An arginine in one of the target's loops is the most distinctive residue of this site, with several consecutive binder residues gathered around it. The target is a bacterial DUF4180 domain-containing protein, possibly represented by a single domain, and the binder is a 70-residue minibinder.

Target sequence: MPAFEHDAGMIALPANRLDAAFFQLRSGVAGAVLQKFINYRLRVALLGDITPWLAQSNALQDFVREANRGEQVWFLPSLAELEQRLGA

Starting design: MISEEAIERALEVLAEKLGNPSLIEYIKIIQRGGEIVIVIRPEDVEGVRKLSEKEFDALIEAMRRLRRAR

All structures and binding outcomes here are computational estimates, and none has been measured.

Initially, the binder's strand 2 pairs with the backbone of target Ala8, Met10 and Ala12. The long loop that follows runs past that arginine, Arg17, and helix 3 lies against target Lys36, Phe37 and Tyr40. Each design derives from, and is compared with, the best so far, called the incumbent.

## Design 1

L23E+R49A+M63H ranks far lower than the starting design. In the incumbent, Leu23 in helix 2 grazes target Arg17, loop residue Arg49 hydrogen-bonds to it through the backbone, and Met63 in helix 3 contacts target Gly9, Met10 and Leu42. Histidine may suit that nonpolar patch poorly, but the variant cannot be placed reliably and the cause is unresolved.

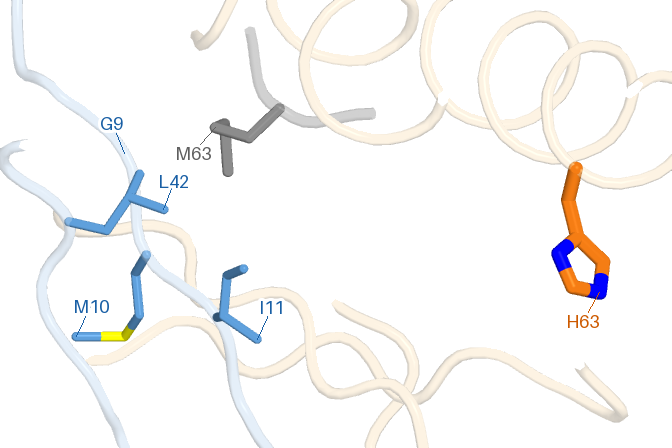
M63H, overlaid on the earlier pose near target Gly9, Met10 and Leu42, with the old side chain gray, the new one orange and target residues blue. Here and below, any dashes link polar atoms that lie close in one sampled model; a bond that most other predictions lack is treated as absent in the text.

## Design 2

With E35F+V39L+P42F, the modelled interface deteriorates sharply. In strand 2, Phe35 adds contacts with target Met10 and Leu86 but forfeits the salt bridge from Glu35 to target Arg43. Nearby Leu39 and loop residue Phe42 keep their predecessors' partners. The lost charge pair or the added bulk could be responsible.

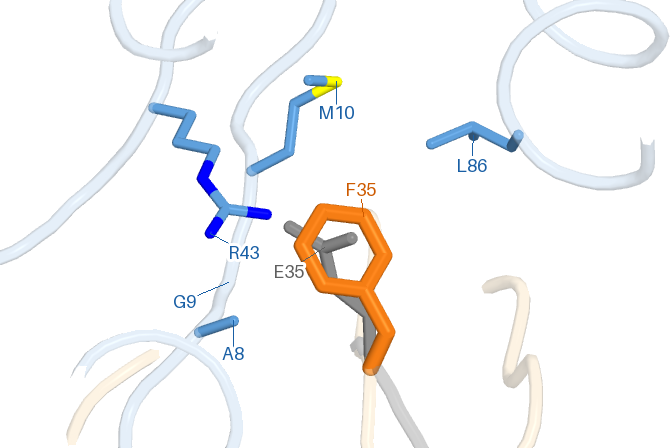
E35F beside target Met10, Arg43 and Leu86.

## Design 3

F56Q is predicted to be neutral and is not adopted. Phe56 in helix 3 lies against target Leu13, Leu18 and Phe37, whereas glutamine reaches only Phe37. Binder Glu53 also loses its salt bridge to target Lys36. The contacts do not explain why these losses are tolerated.

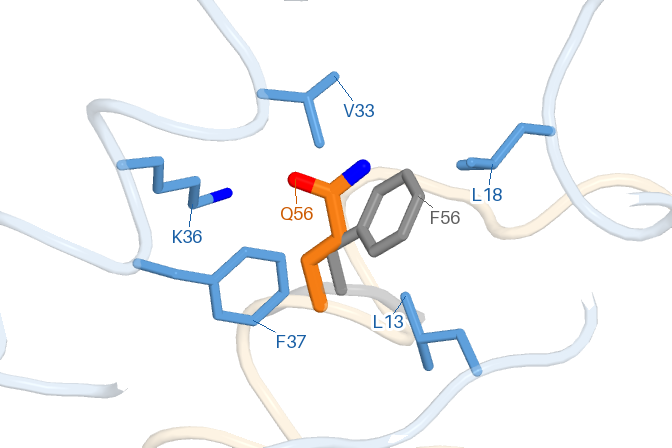
F56Q among target Leu13, Leu18 and Phe37.

## Design 4

E43L+L51S+R70N is expected to reduce affinity greatly, and no dependable complex emerges. Of these loop residues, only Leu51 is firmly engaged in the incumbent, resting against target Arg17 and pairing with its backbone. Serine could keep the hydrogen bond but offers less nonpolar surface, which may contribute to the decline.

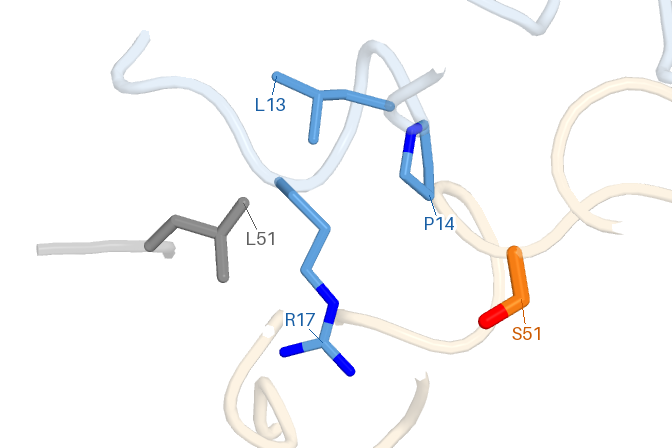
L51S, superimposed on the earlier pose, with target Leu13, Pro14 and Arg17.

## Design 5

V37I ranks higher and becomes the incumbent. This strand 2 position contacts target Met10 both before and after, and binder Leu23 now settles against target Arg17. Isoleucine retains the β-branching that suits a strand, and its extra carbon plausibly fills the space beside the methionine more fully.

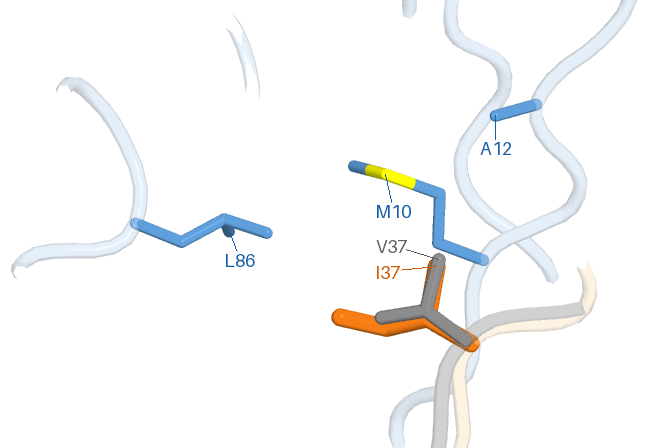
V37I near target Met10, Ala12 and Leu86.

## Design 6

K50R+L51K+E53Y is predicted to be strongly deleterious. In the binder loop, position 50 loses its hydrogen bond to target Asn16, and position 51 its backbone pairing with target Arg17. In helix 3, Tyr53 trades a salt bridge with target Lys36 for contact with Val33. Binder residues 43, 48 and 49 also lose contacts, suggesting that the loop loosens, perhaps because of added positive charge near Arg17.

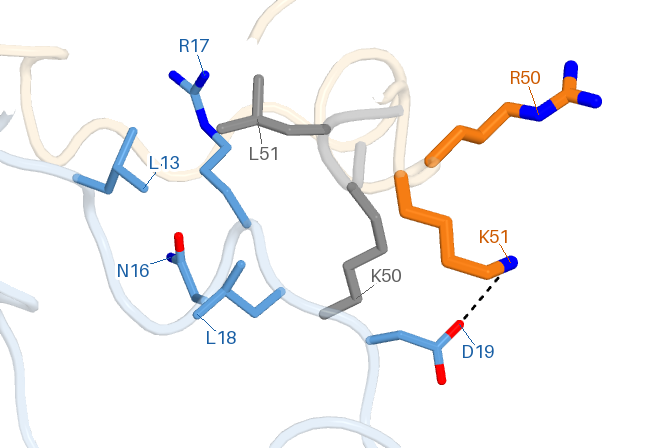
K50R+L51K alongside target Asn16, Arg17 and Leu18.

## Design 7

I40V ranks lower. At the end of strand 2, valine preserves the backbone hydrogen bond to target Ala12 and the contacts with Leu13 and Pro14, although binder Leu23 no longer rests on target Arg17. The smaller side chain probably fills this hydrophobic site less completely.

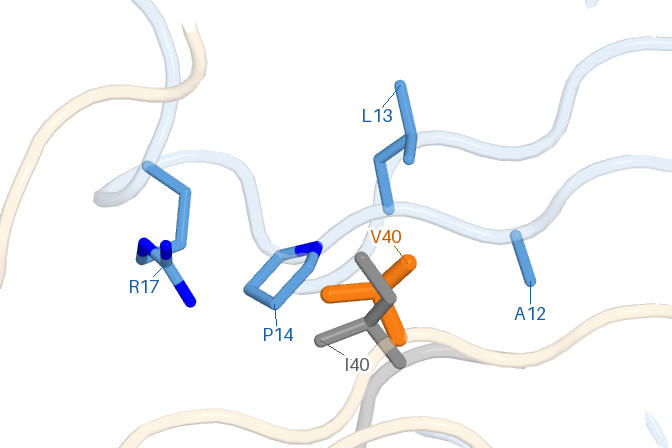
I40V beside target Ala12, Leu13 and Pro14.

## Design 8

The modelled interface deteriorates severely with R32E+R41W+P42L, leaving the binder's placement uncertain. In the incumbent, Arg32 in strand 1 contacts target Leu86 and Ala88, while loop residues Arg41 and Pro42 cover target Leu79, Pro14 and Leu47. Charge reversal, a bulky indole and the loss of proline's rigidity are all possible causes.

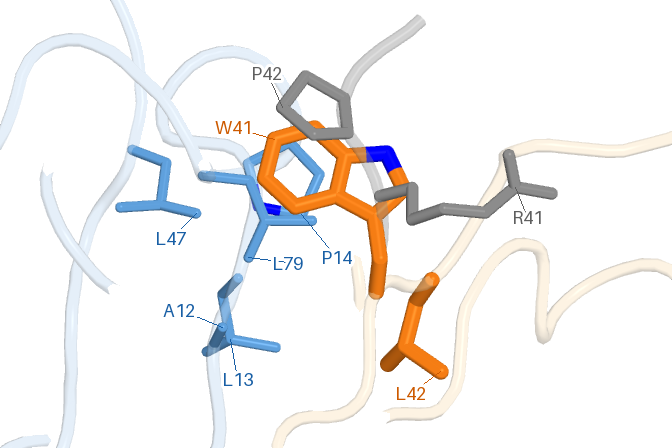
R41W+P42L near target Pro14, Leu47 and Leu79.

## Design 9

I40V+D57E+M63R ranks far lower and yields no trustworthy binding geometry. The strand substitution I40V is already unfavorable alone. In helix 3, lengthening Asp57 may disturb its salt bridge with target Lys36, and Arg63 would bring charge to where methionine meets target Gly9 and Leu42. Either could deepen the decline.

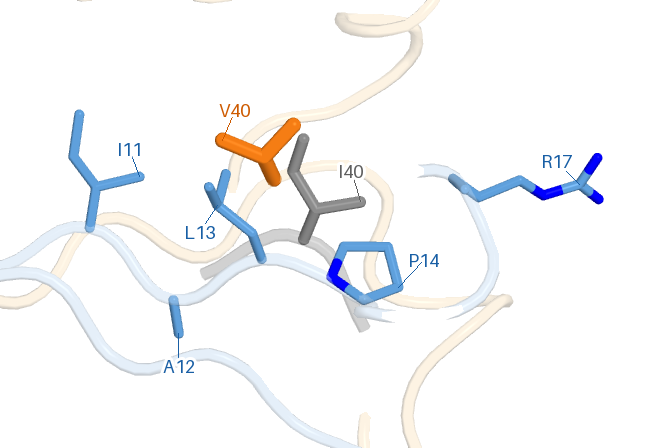
I40V with target Ile11, Ala12, Leu13 and Pro14.

## Design 10

K54E leaves the ranking essentially unchanged, and the incumbent stays. Neither lysine nor glutamate at this helix 3 position makes lasting contact with the target, which probably explains why a full charge reversal is tolerated.

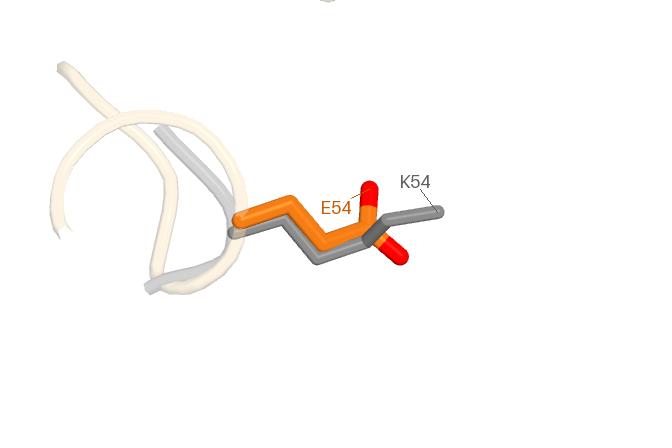
K54E, with no target residue near enough to be drawn.

## Design 11

For I37F the predicted effect is neutral, so Ile37 is retained. The ring reaches from strand 2 to target Leu86 as well as Met10, and binder Ile60 gains target Leu42. Meanwhile, binder Ile38 and Phe56 lose target Ile11 and Val33, respectively. These gains and losses may cancel.

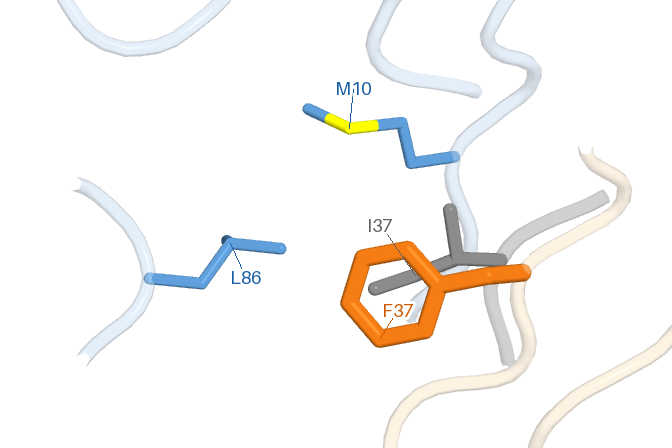
I37F next to target Met10 and Leu86.

## Design 12

A large reduction in affinity is expected from R32Y+R49Y+I60R, whose bound arrangement is unresolved. Ile60 in helix 3 ordinarily nestles among target Lys36, Phe37 and Tyr40, where arginine would introduce charge beside a lysine. The tyrosines could also disturb strand 1 near target Leu86 and the loop near target Arg17.

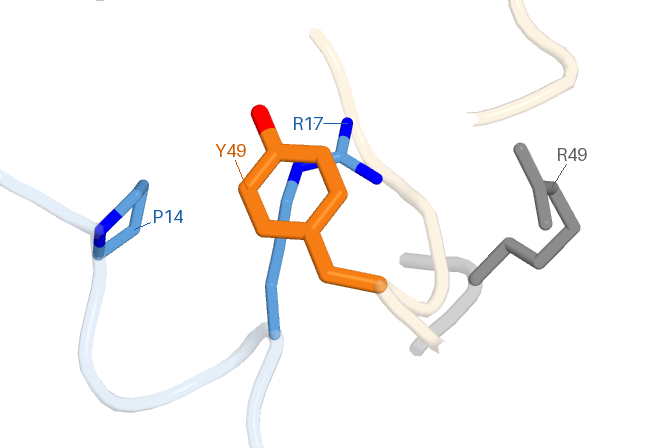
R49Y, laid over the earlier pose, beside target Pro14 and Arg17.

## Design 13

I40D alone is predicted to be strongly deleterious, and the binder can no longer be positioned with confidence. Aspartate would put a carboxylate against target Leu13 and Pro14, and its low strand propensity may weaken the pairing with Ala12. Together with the milder decline for valine, this suggests a need for both hydrophobicity and sufficient size.

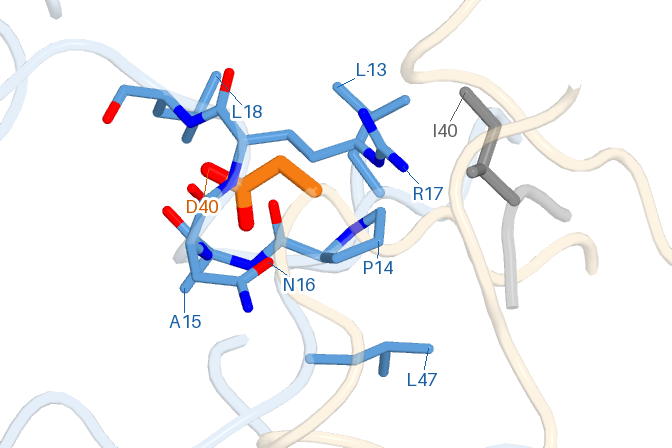
I40D, overlaid on the earlier pose, among target Leu13, Pro14 and Arg17.

## Design 14

E43M+R49W+R70P ranks far below the incumbent, with no credible docked structure. All three are loop positions. In the incumbent, Glu43 and Arg70 form salt bridges with target Arg17 and Asp7, respectively, and the Arg49 backbone bonds to Arg17. Methionine and proline cannot replace those charge pairs, though the individual effects are not separable.

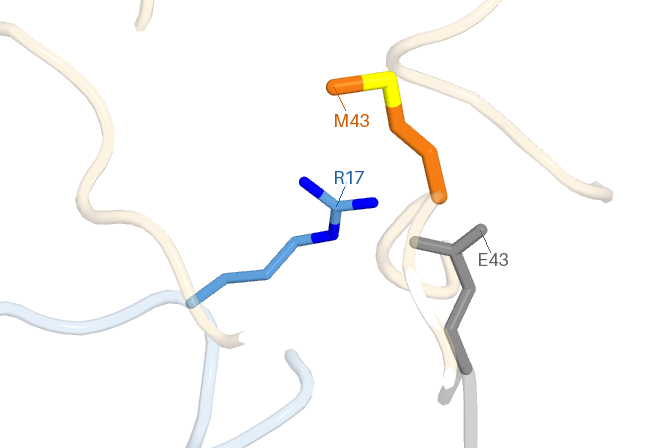
E43M, superimposed on the earlier pose, near target Arg17.

## Design 15

With V45N+V48Q+M63F, the modelled interface deteriorates markedly. Both new polar loop residues lack steady contacts, whereas Val45 brushes target Asn16 and Val48 sits against Asn16 and Arg17. Phe63 in helix 3 keeps target Gly9 and Leu42, but binder Leu23, Ile38 and Phe56 each lose a contact. A loosened loop or a helix displaced by the ring could account for this.

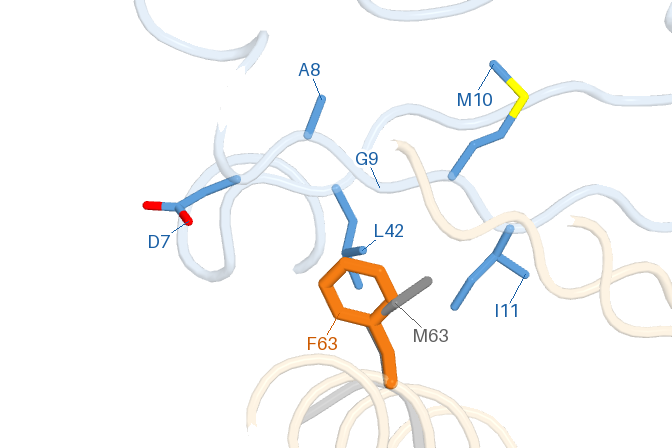
M63F beside target Gly9 and Leu42.

## Design 16

V48M+L51Q+R67F is expected to reduce affinity substantially, and its placement is unreliable. Arg67 in the incumbent's helix 3 hydrogen-bonds to the backbones of target Asp7, Tyr40 and Arg41, which a phenylalanine side chain cannot do. The two loop substitutions may additionally disturb packing around target Arg17.

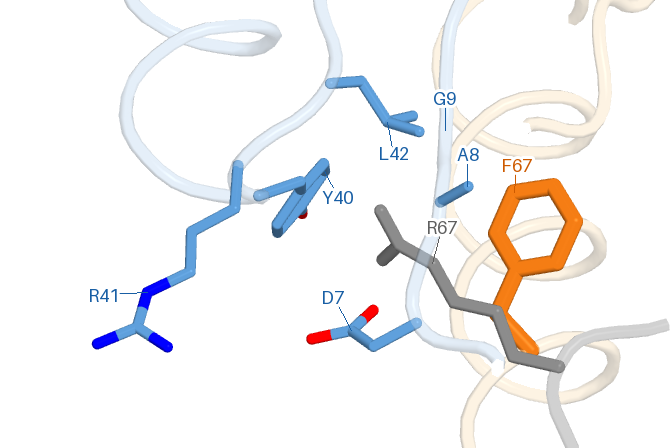
R67F among target Asp7, Tyr40 and Arg41.

## Design 17

L23E+L51F+M63H ranks much lower. Glu23 in helix 2 gains a salt bridge to target Arg17, and loop residue Phe51 preserves leucine's contacts. However, binder Glu43 loses its own bridge to Arg17, so the new pair may merely replace an old one. His63 in helix 3 and binder Glu35 both lose target Gly9, suggesting a poorer fit there.

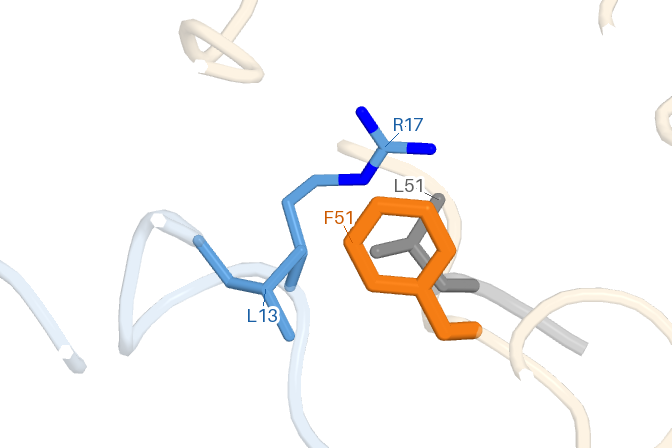
L51F against target Leu13 and Arg17.

## Design 18

The prediction for L23N+E35Q+I36M is strongly deleterious, with no well-defined complex. In strand 2, Gln35 lacks the charge that pairs with target Arg43, and Met36 removes β-branching where the backbone bonds to target Met10. Asn23 in helix 2 offers less nonpolar surface to target Arg17. Any of these may contribute.

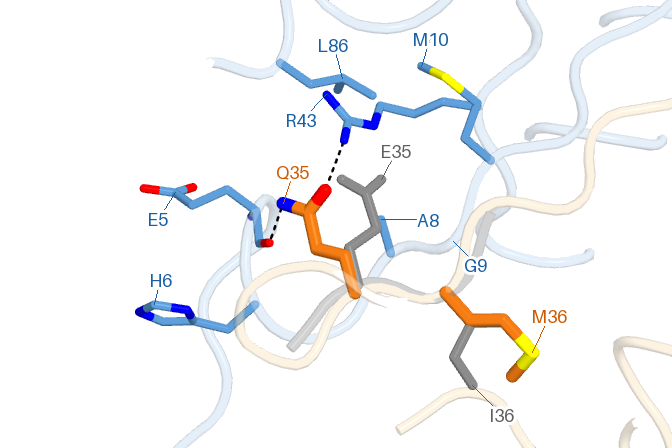
E35Q+I36M near target Ala8, Gly9, Met10 and Arg43.

## Design 19

The modelled interface improves with V48I+E53L+R64E, which is carried forward. Loop residue Ile48 keeps target Asn16 and Arg17, perhaps fitting them more snugly. In helix 3, Leu53 gives up the salt bridge to target Lys36, and Glu64 only skims target Tyr40, against which Arg64 rests in the previous incumbent. The contacts do not explain the gain, and no single substitution can be credited.

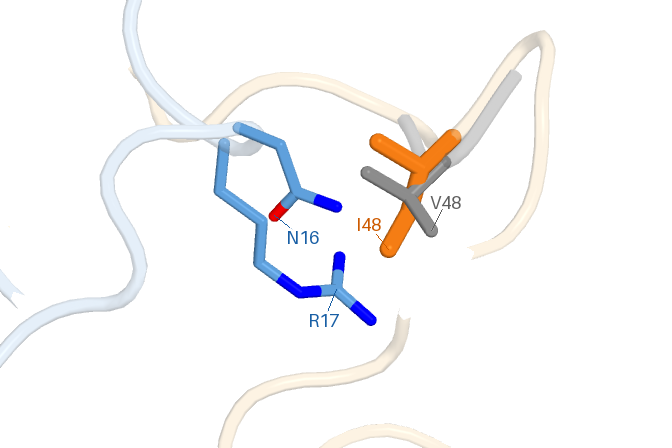
V48I beside target Asn16 and Arg17.

## The best design

Design 19, carrying V37I+V48I+E53L+R64E, is the best overall. It ranks far higher than the starting design, and its interface is predicted with confidence.

Final sequence: MISEEAIERALEVLAEKLGNPSLIEYIKIIQRGGEIIIVIRPEDVEGIRKLSLKEFDALIEAMERLRRAR

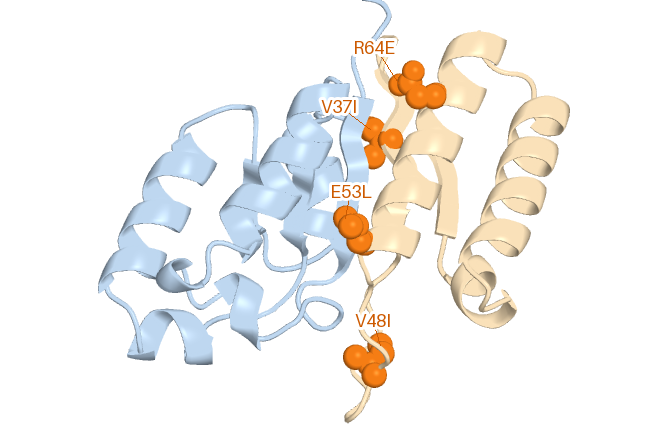
The final complex, with the target pale blue, the binder pale orange and side chains that differ from the start as orange spheres.

## What the target wants from a binder

The predictions favor a binder strand that pairs with the backbone of target Met10 and Ala12 and carries β-branched hydrophobic side chains. The clearest evidence comes from single substitutions: isoleucine outranks valine at binder positions 37 and 40, phenylalanine at 37 adds nothing further, and aspartate at 40 is strongly disfavored.

The other preferences are less certain because they rest on combined substitutions. Around target Asn16 and Arg17, the favored loop has aliphatic residues at 48 and 51 and intact backbone hydrogen bonds. In helix 3, the best design keeps nonpolar Ile60 and Met63 against target Phe37, Tyr40 and Leu42, with binder Arg67 donating hydrogen bonds to the target backbone. Acidic binder residues at 35 and 57 face target Arg43 and Lys36.

Binder positions 53, 54, 56 and 64 each tolerate at least one substantial change, so not every contact or salt bridge appears necessary. Overall, the predictions favor small increases in hydrophobic size at existing contacts, and they disfavor designs that put charge into nonpolar sites or loosen the loop around target Arg17.